# Mutating a minibinder against NADPH oxidase 4

The target was the FAD-binding FR-type domain of mouse NADPH oxidase 4.

Target sequence: RSNKPVTIISVINHPSDVMELRMIKENFKARPGQYIILHCPSVSALENHPFTLTMCPTETKATFGVHFKVVGDWTERFRDLLLPPSSQDSEILPFIHSRNYPKLYIDGPFGSPFEE

Starting binder sequence: QKLSEAEARRFAAKKKKAFRKKMKKYAKEGNKRAARSFYRDFLENFINEAEYHGISASIILSVLRDNKKLFESFESQ

A model of the two together, with the target as the first chain:
């Protein structure tokens, strides 16, 4: 089935090599405790990586997001595509969103939500 | 705080119109630096306002898409 890339709205560089990625995707629903699979062809045509949602969309907020620690080859290459070299120490990345970001695809959500 | 569907569409239309007006102004002035700064501010402010009003992802993405096309058209001049 055809899958559109997500729209990246911000990337935040946190202390301790943690990156936060905030996205919007039409008709995406998820609950706390679920995860998504990220695929970024510009980094690797073959790899898919799971990330737990740290922000889920609600009825009133469309934005969702993940956090990831930069620890290995894929996450390092992904960070480098998300951060221009001159802004790698910035809290918030440049506003030119989908034009300068690599195409990013997600699958999911997967997993069981936390019970309430 | 949540807008009805009709109110949300009017909100979005108003934001598109205001953005277009500013971009036309900067195009007339040839002021690419001001245009980029305004576009960045628009993105940050628009997302915050849209979430305050409970605007759907579909409407948010429509505004972002249309304004990106307009900005890119200006930058290519």
């Amino acid at each position: 089935r055809s899958n559109k890339p997500v729209t990246i709205i911000s990337v935040i560089n946190h202390p301790s090599d943690v990156m936060e990625l905030r996205m919007i995707k039409e008709n995406f629903k998820a609950r706390p405790g679920q995860y998504i699979i990220l695929h970024c062809p510009s980094v690797s045509a073959l790899e898919n990586h799971p990330f737990t949602l740290t922000m889920c969309p609600t009825e009133t907020k469309a934005t969702f997001g993940v956090h990831f620690k930069v620890v290995g080859d894929w996450t390092e290459r992904f960070r480098d595509l998300l951060l221009p070299p001159s802004s790698q120490d910035s809290e918030i990345l440049p506003f030119i969103h989908s034009r300068n970001y690599p195409k990013l695809y997600i699958d999911g959500p997967f997993g069981s939500p936390f019970e309430e | 705080q949540k807008l009805s569907e009709a109110e949300a569409r009017r909100f979005a239309a108003k934001k598109k119109k205001a953005f277009r007006k500013k971009m036309k102004k900067y195009a007339k002035e040839g002021n690419k630096r001001a245009a980029r700064s305004f576009y960045r501010d628009f993105l940050e402010n628009f997302i915050n306002e849209a979430e305050y009003h409970g605007i759907s992802a579909s409407i948010i993405l429509s505004v972002l898409r249309d304004n990106k096309k307009l900005f890119e058209s200006f930058e290519s001049q």

All structures and effects on binding below were computed, and none was tested by experiment.

## Leu43Asn + Glu51Met

The Leu43Asn + Glu51Met mutant was predicted to be severely damaging relative to the starting design, the first reference. On binder helix 2, Leu43 had grazed target His97, while Glu51 had rested against target Lys61 and hydrogen-bonded to Thr63. Methionine lacks the carboxylate for that bond, but the mutant could not be placed reliably, and neither mutation could be blamed alone.

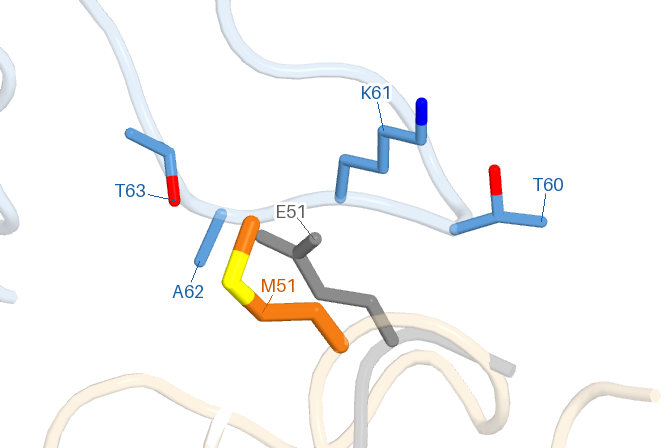
Binder Glu51Met beside target Thr60 to Thr63, with the old side chain gray, the new one orange and target residues blue. The close-ups each come from a single predicted structure, whose polar contacts are dashed; only those that persist from model to model count as bonds in the text.

## Glu51His + Lys68Met

Glu51His + Lys68Met was computed to be unfavorable. It replaced the acid next to target Lys61 and Thr63, along with a helix 3 lysine that had brushed target Arg99. Losing a negative charge near the target lysine may have contributed, although the new contacts remained uncertain.

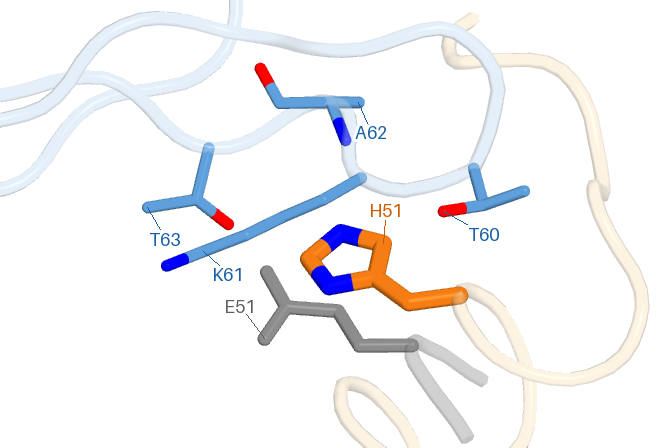
Binder Glu51His with target Thr60, Lys61, Ala62 and Thr63.

## Arg40Phe

The Arg40Phe mutant was expected to be a weaker binder. Arg40, on binder helix 2, had lain against target Phe95. Another aromatic ring might seem a natural partner, yet no dependable binding arrangement emerged, perhaps because this position suited a polar side chain.

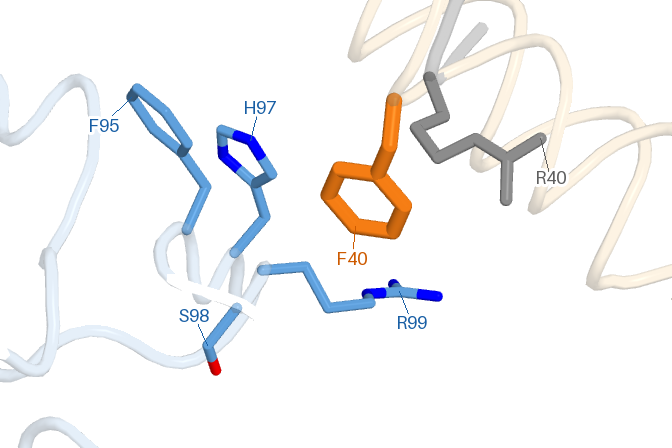
Binder Arg40Phe with target Phe95, His97, Ser98 and Arg99.

## Glu72Ala

Glu72Ala was predicted to be tolerated, but brought no clear gain and was not kept. The helix 3 glutamate had only skimmed target Arg99, and alanine made no lasting contact. Despite their opposite charges, the original pair apparently contributed little.

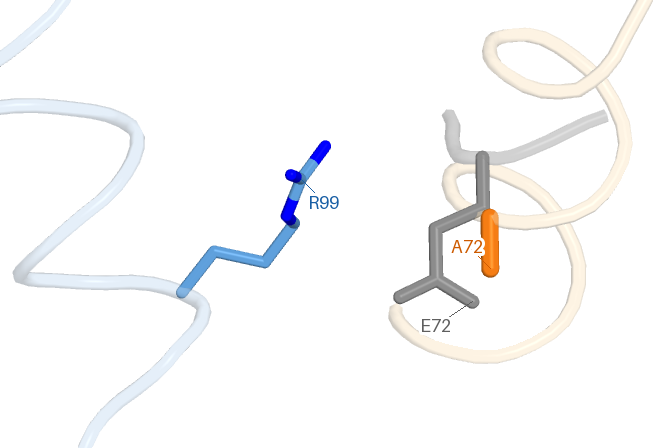
Binder Glu72Ala with target Arg99.

## Arg40Glu

Arg40Glu was computed to be roughly neutral, and the reference stayed. The glutamate exchanged arginine's contact with target Phe95 for packing and a hydrogen bond at target Ser98, while binder Leu61 gained contact with target Lys25. These gains plausibly offset the loss, through polar bonding that phenylalanine could not offer.

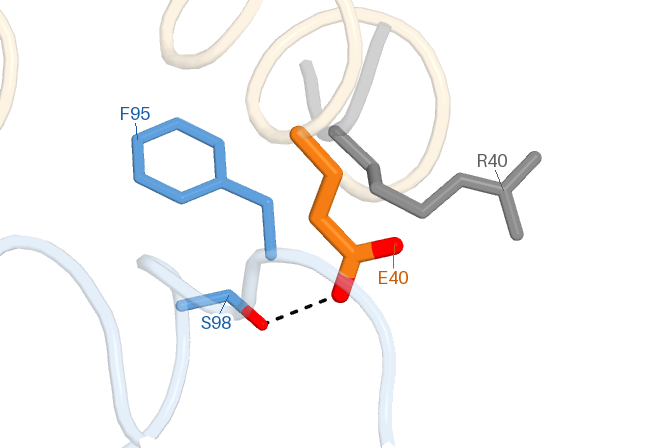
Binder Arg40Glu with target Phe95 and Ser98.

## Phe11Ile + Glu51Gly

With Phe11Ile + Glu51Gly, the modelled interface deteriorated. Phe11, on binder helix 1, had made no persistent target contact. Glycine removed the side chain that had met target Lys61 and Thr63, and may also have loosened helix 2. The model was too uncertain to distinguish these effects.

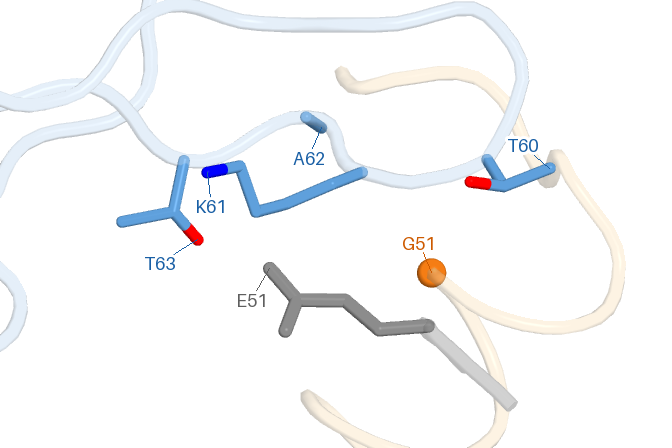
Binder Glu51Gly beside target Thr60 to Thr63.

## Ile60Val

Ile60Val was predicted to be highly damaging. Ile60, on binder helix 3, had nestled against Ile24 on a target strand, and the mutant had no trustworthy placement. Valine is only one carbon smaller, suggesting that this hydrophobic contact depended on isoleucine's full reach.

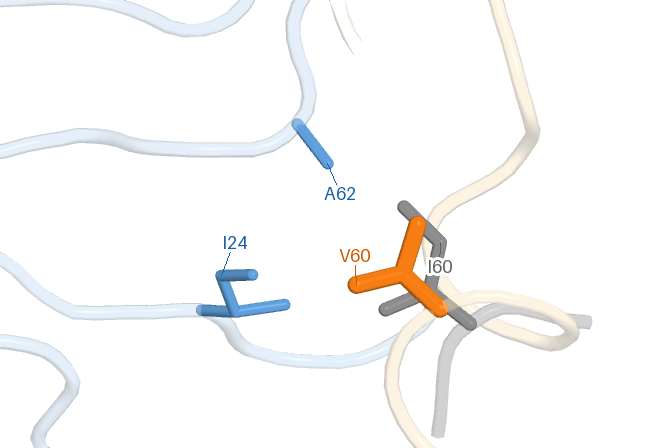
Binder Ile60Val with target Ile24 and Ala62.

## Glu51Asp + Leu61Ser

The Glu51Asp + Leu61Ser mutant was expected to be a much weaker binder. Leu61, on binder helix 3, had covered target Thr7, Ile24 and Glu26, a surface that small, polar serine would probably leave exposed. Aspartate also shortened the acid facing target Lys61 and Thr63. Without a reliable complex, the blame could not be divided.

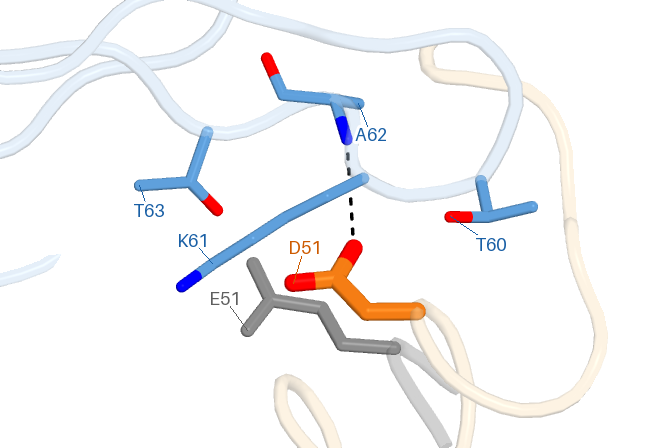
Binder Glu51Asp beside target Thr60 to Thr63.

## Arg40Pro + Ser58Val

Arg40Pro + Ser58Val was computed to be strongly unfavorable. Proline, which tends to break helices, entered binder helix 2 opposite target Phe95. Valine removed the hydroxyl from a helix 3 residue that had hydrogen-bonded to target Glu26. Either could have mattered, and the mutant's position on the target was unresolved.

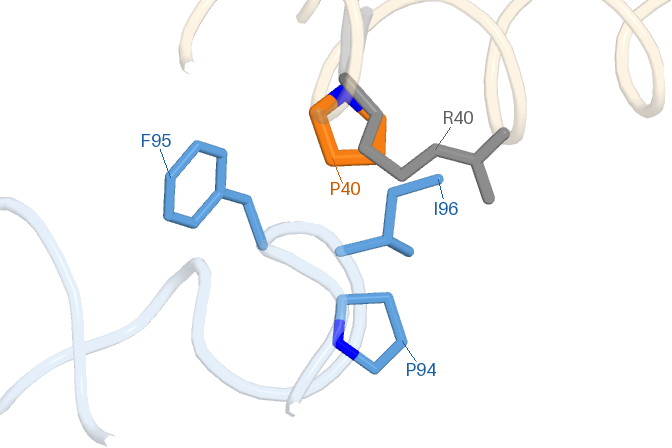
Binder Arg40Pro with target Pro94, Phe95 and Ile96.

## Glu44Lys

Glu44Lys was predicted to be highly advantageous and became the reference. The glutamate on binder helix 2 had lacked a stable target partner, whereas lysine formed a salt bridge with target Glu91 and leaned on Leu93. The charge reversal probably turned repulsion into attraction. In addition, binder Arg36 hydrogen-bonded to the backbone of target Ile96, binder Tyr39 met that same isoleucine, and binder Leu64 reached target Phe95.

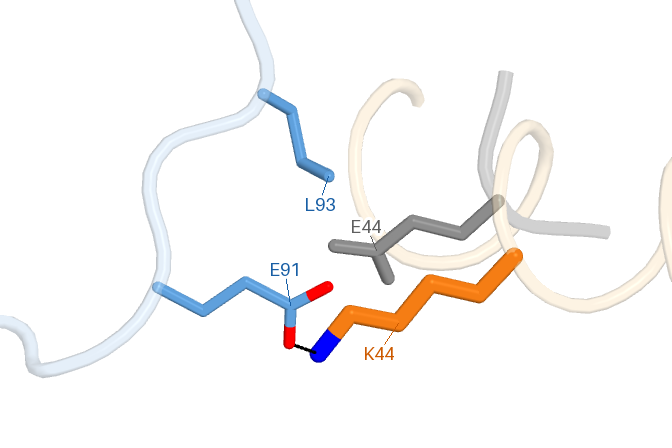
Binder Glu44Lys with target Glu91 and Leu93.

## Glu51Trp + Ser58Lys

The modelled interface deteriorated when Glu51Trp + Ser58Lys was added to the new reference. Tryptophan lost the hydrogen bond to target Thr63, bonded instead to the backbone of Thr58, and lay against Lys61 and Ala62. Binder Lys58 held target Glu26 only by a backbone hydrogen bond. The binder shifted, bringing its Asn48, Tyr52 and Ala57 to target Ala62, Thr60 and Glu26, respectively. These added contacts apparently did not compensate for disturbing the earlier fit.

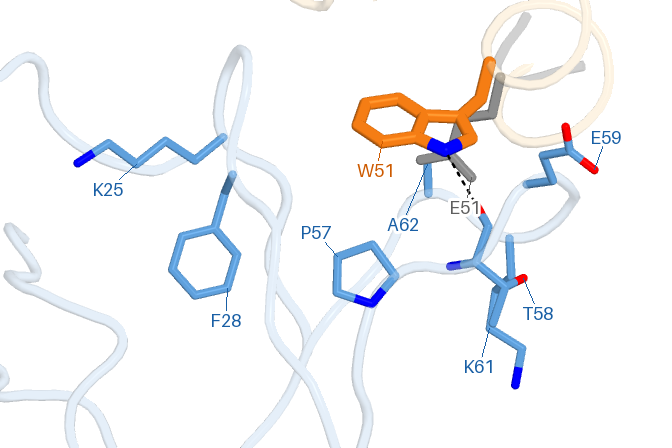
Binder Glu51Trp, with the old binder laid onto the new pose, among target residues including Thr58, Lys61 and Ala62.

## Lys2Leu + Glu51Asp

Lys2Leu + Glu51Asp was computed to be favorable, and both mutations joined Glu44Lys in the reference. Lys2, in a binder loop, had formed a salt bridge with target Glu59 at the start but no longer had a consistent partner. Leucine settled against target Thr60, while aspartate stayed against target Lys61 without the bond to Thr63. Binder Leu43 and Ala57 gained contact with target Ile96 and Glu26, respectively, and binder Ser58 lost its hydrogen bond to Glu26.

Neither mutation could be credited alone. Aspartate's acceptance here did suggest that Leu61Ser had been the greater liability in the earlier pairing.

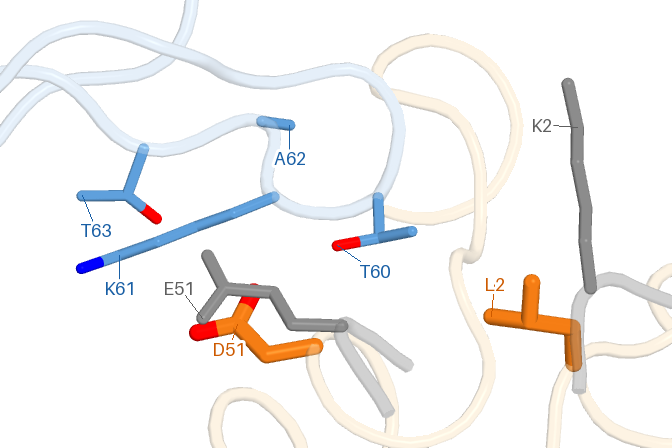
Binder Lys2Leu + Glu51Asp beside target Thr60 to Thr63.

## Tyr39Val + Asp51Thr

The Tyr39Val + Asp51Thr mutant was expected to be a weaker binder than the updated reference. On helix 2, valine still touched target Phe95 and Ile96 but lost tyrosine's hydrogen bond to the Phe95 backbone. Threonine remained against target Lys61 without a complementary charge. Binder Phe71 gained contact with target Ile96, while binder Leu43 and Ala57 lost their recent gains. The missing bond, the missing charge or both may have been responsible.

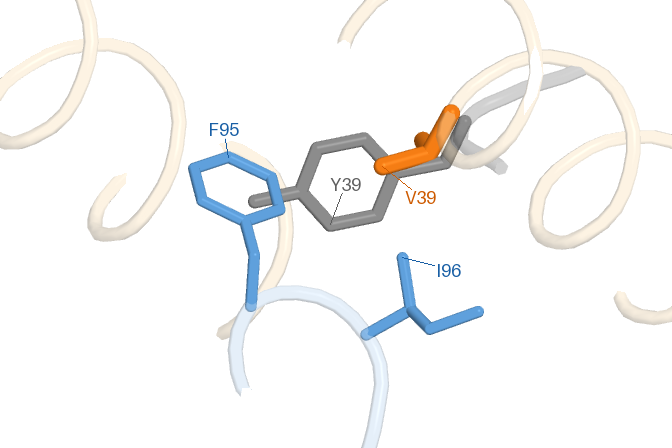
Binder Tyr39Val with target Phe95 and Ile96.

## Ile47Val

Ile47Val was predicted to be severely damaging. This helix 2 position still contacted Ile9 on a target strand, and binder Asp51 even gained hydrogen bonds to target Thr63 and the Ala62 backbone. The contacts therefore did not explain the loss, though looser hydrophobic packing was one possibility.

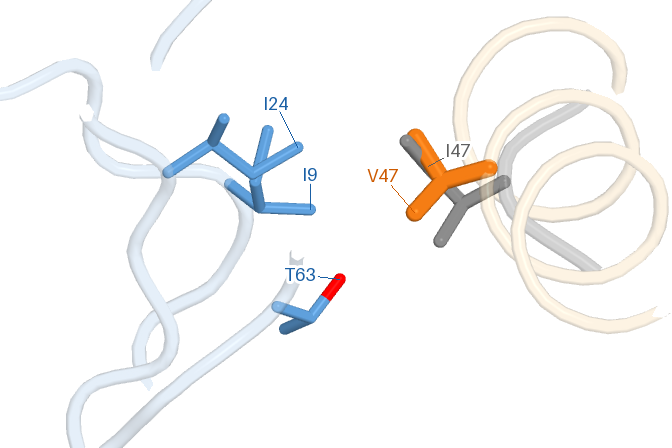
Binder Ile47Val with target Ile9, Ile24 and Thr63.

## Leu64Trp

Leu64Trp was computed to be unfavorable. The helix 3 leucine had sat against target Phe95, whereas tryptophan reached Thr7, Ile9 and Pro94. Binder Arg36 and Arg40 lost their respective hydrogen bond and packing with target Ile96, and binder Leu43 parted from target Phe95. The bulky ring may have wedged helix 2 away from this patch.

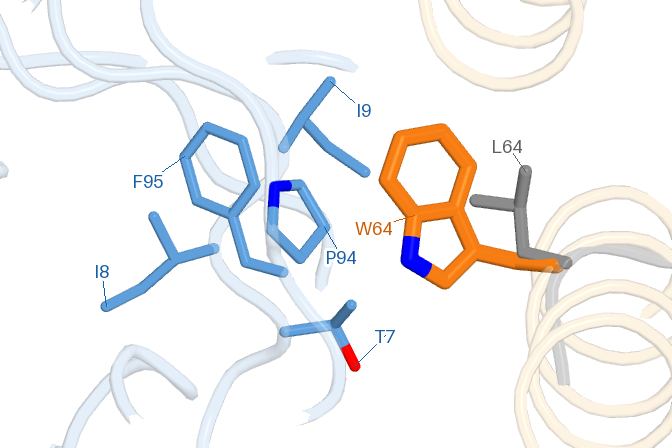
Binder Leu64Trp with target Thr7, Ile8, Ile9, Pro94 and Phe95.

## Ala35Met + Phe71Tyr

With Ala35Met + Phe71Tyr, the modelled interface improved, and both mutations were kept. Position 35, on binder helix 2, made no sustained target contact before or after, and position 71, on helix 3, still only grazed target Ile96. Binder Ser58 regained its hydrogen bond to target Glu26 as binder Ala57 lost contact there. The mutated residues' own contacts did not explain the gain, which may have been indirect.

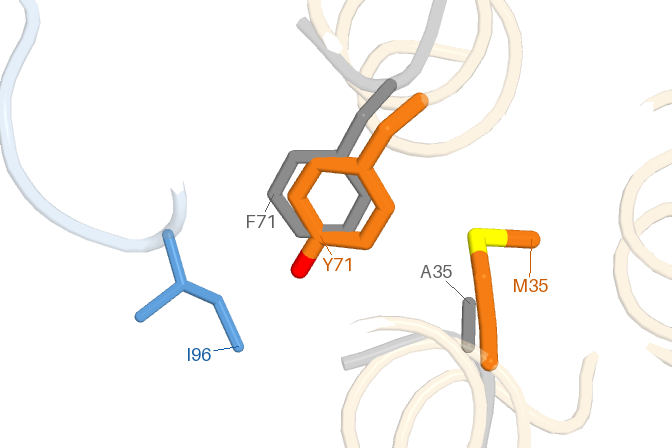
Binder Ala35Met + Phe71Tyr with target Ile96.

## The final design

The best design carried Lys2Leu + Ala35Met + Glu44Lys + Glu51Asp + Phe71Tyr. Its interface was modelled with confidence, and it was expected to be a much stronger binder than the starting design.

Final binder sequence: QLLSEAEARRFAAKKKKAFRKKMKKYAKEGNKRAMRSFYRDFLKNFINEADYHGISASIILSVLRDNKKLYESFESQ

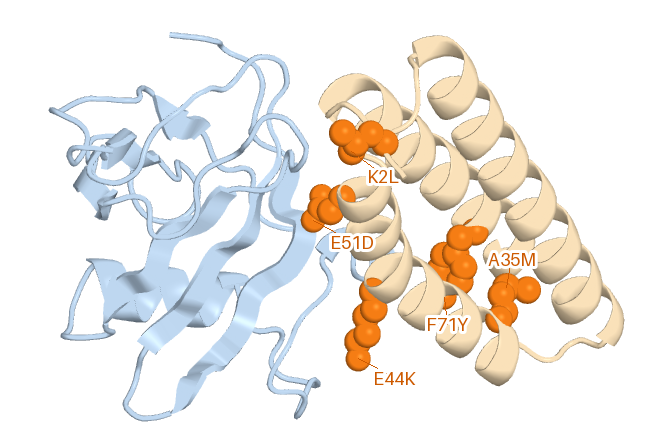
The whole final complex, with the target pale blue, the binder pale orange and side chains that differ from the start as orange spheres.

## What this target wants from a binder

The predictions favored full-sized aliphatic side chains against the target's strands: binder Ile47 on target Ile9, and binder Ile60 and Leu61 around target Ile24. At target Phe95 and Ile96, they favored a cluster of binder Tyr39, Leu43 and Leu64, flanked by Arg36, Arg40 and Lys68. The clearest single gain came from lysine at binder position 44, near target Glu91 and Leu93, although only the Leu93 contact persisted in the final model.

At the target's loops, the preferred design placed binder Leu2 on target Thr60, binder Ser58 by target Glu26, and an acid at binder position 51 beside target Lys61. These preferences were less certain because those positions changed only in paired mutations.

The predictions argued against shortening binder Ile47 or Ile60 to valine, enlarging Leu64 to tryptophan, or placing phenylalanine at position 40. Paired mutations also cautioned against proline at 40, valine at 39, and small polar residues at 43 or 61.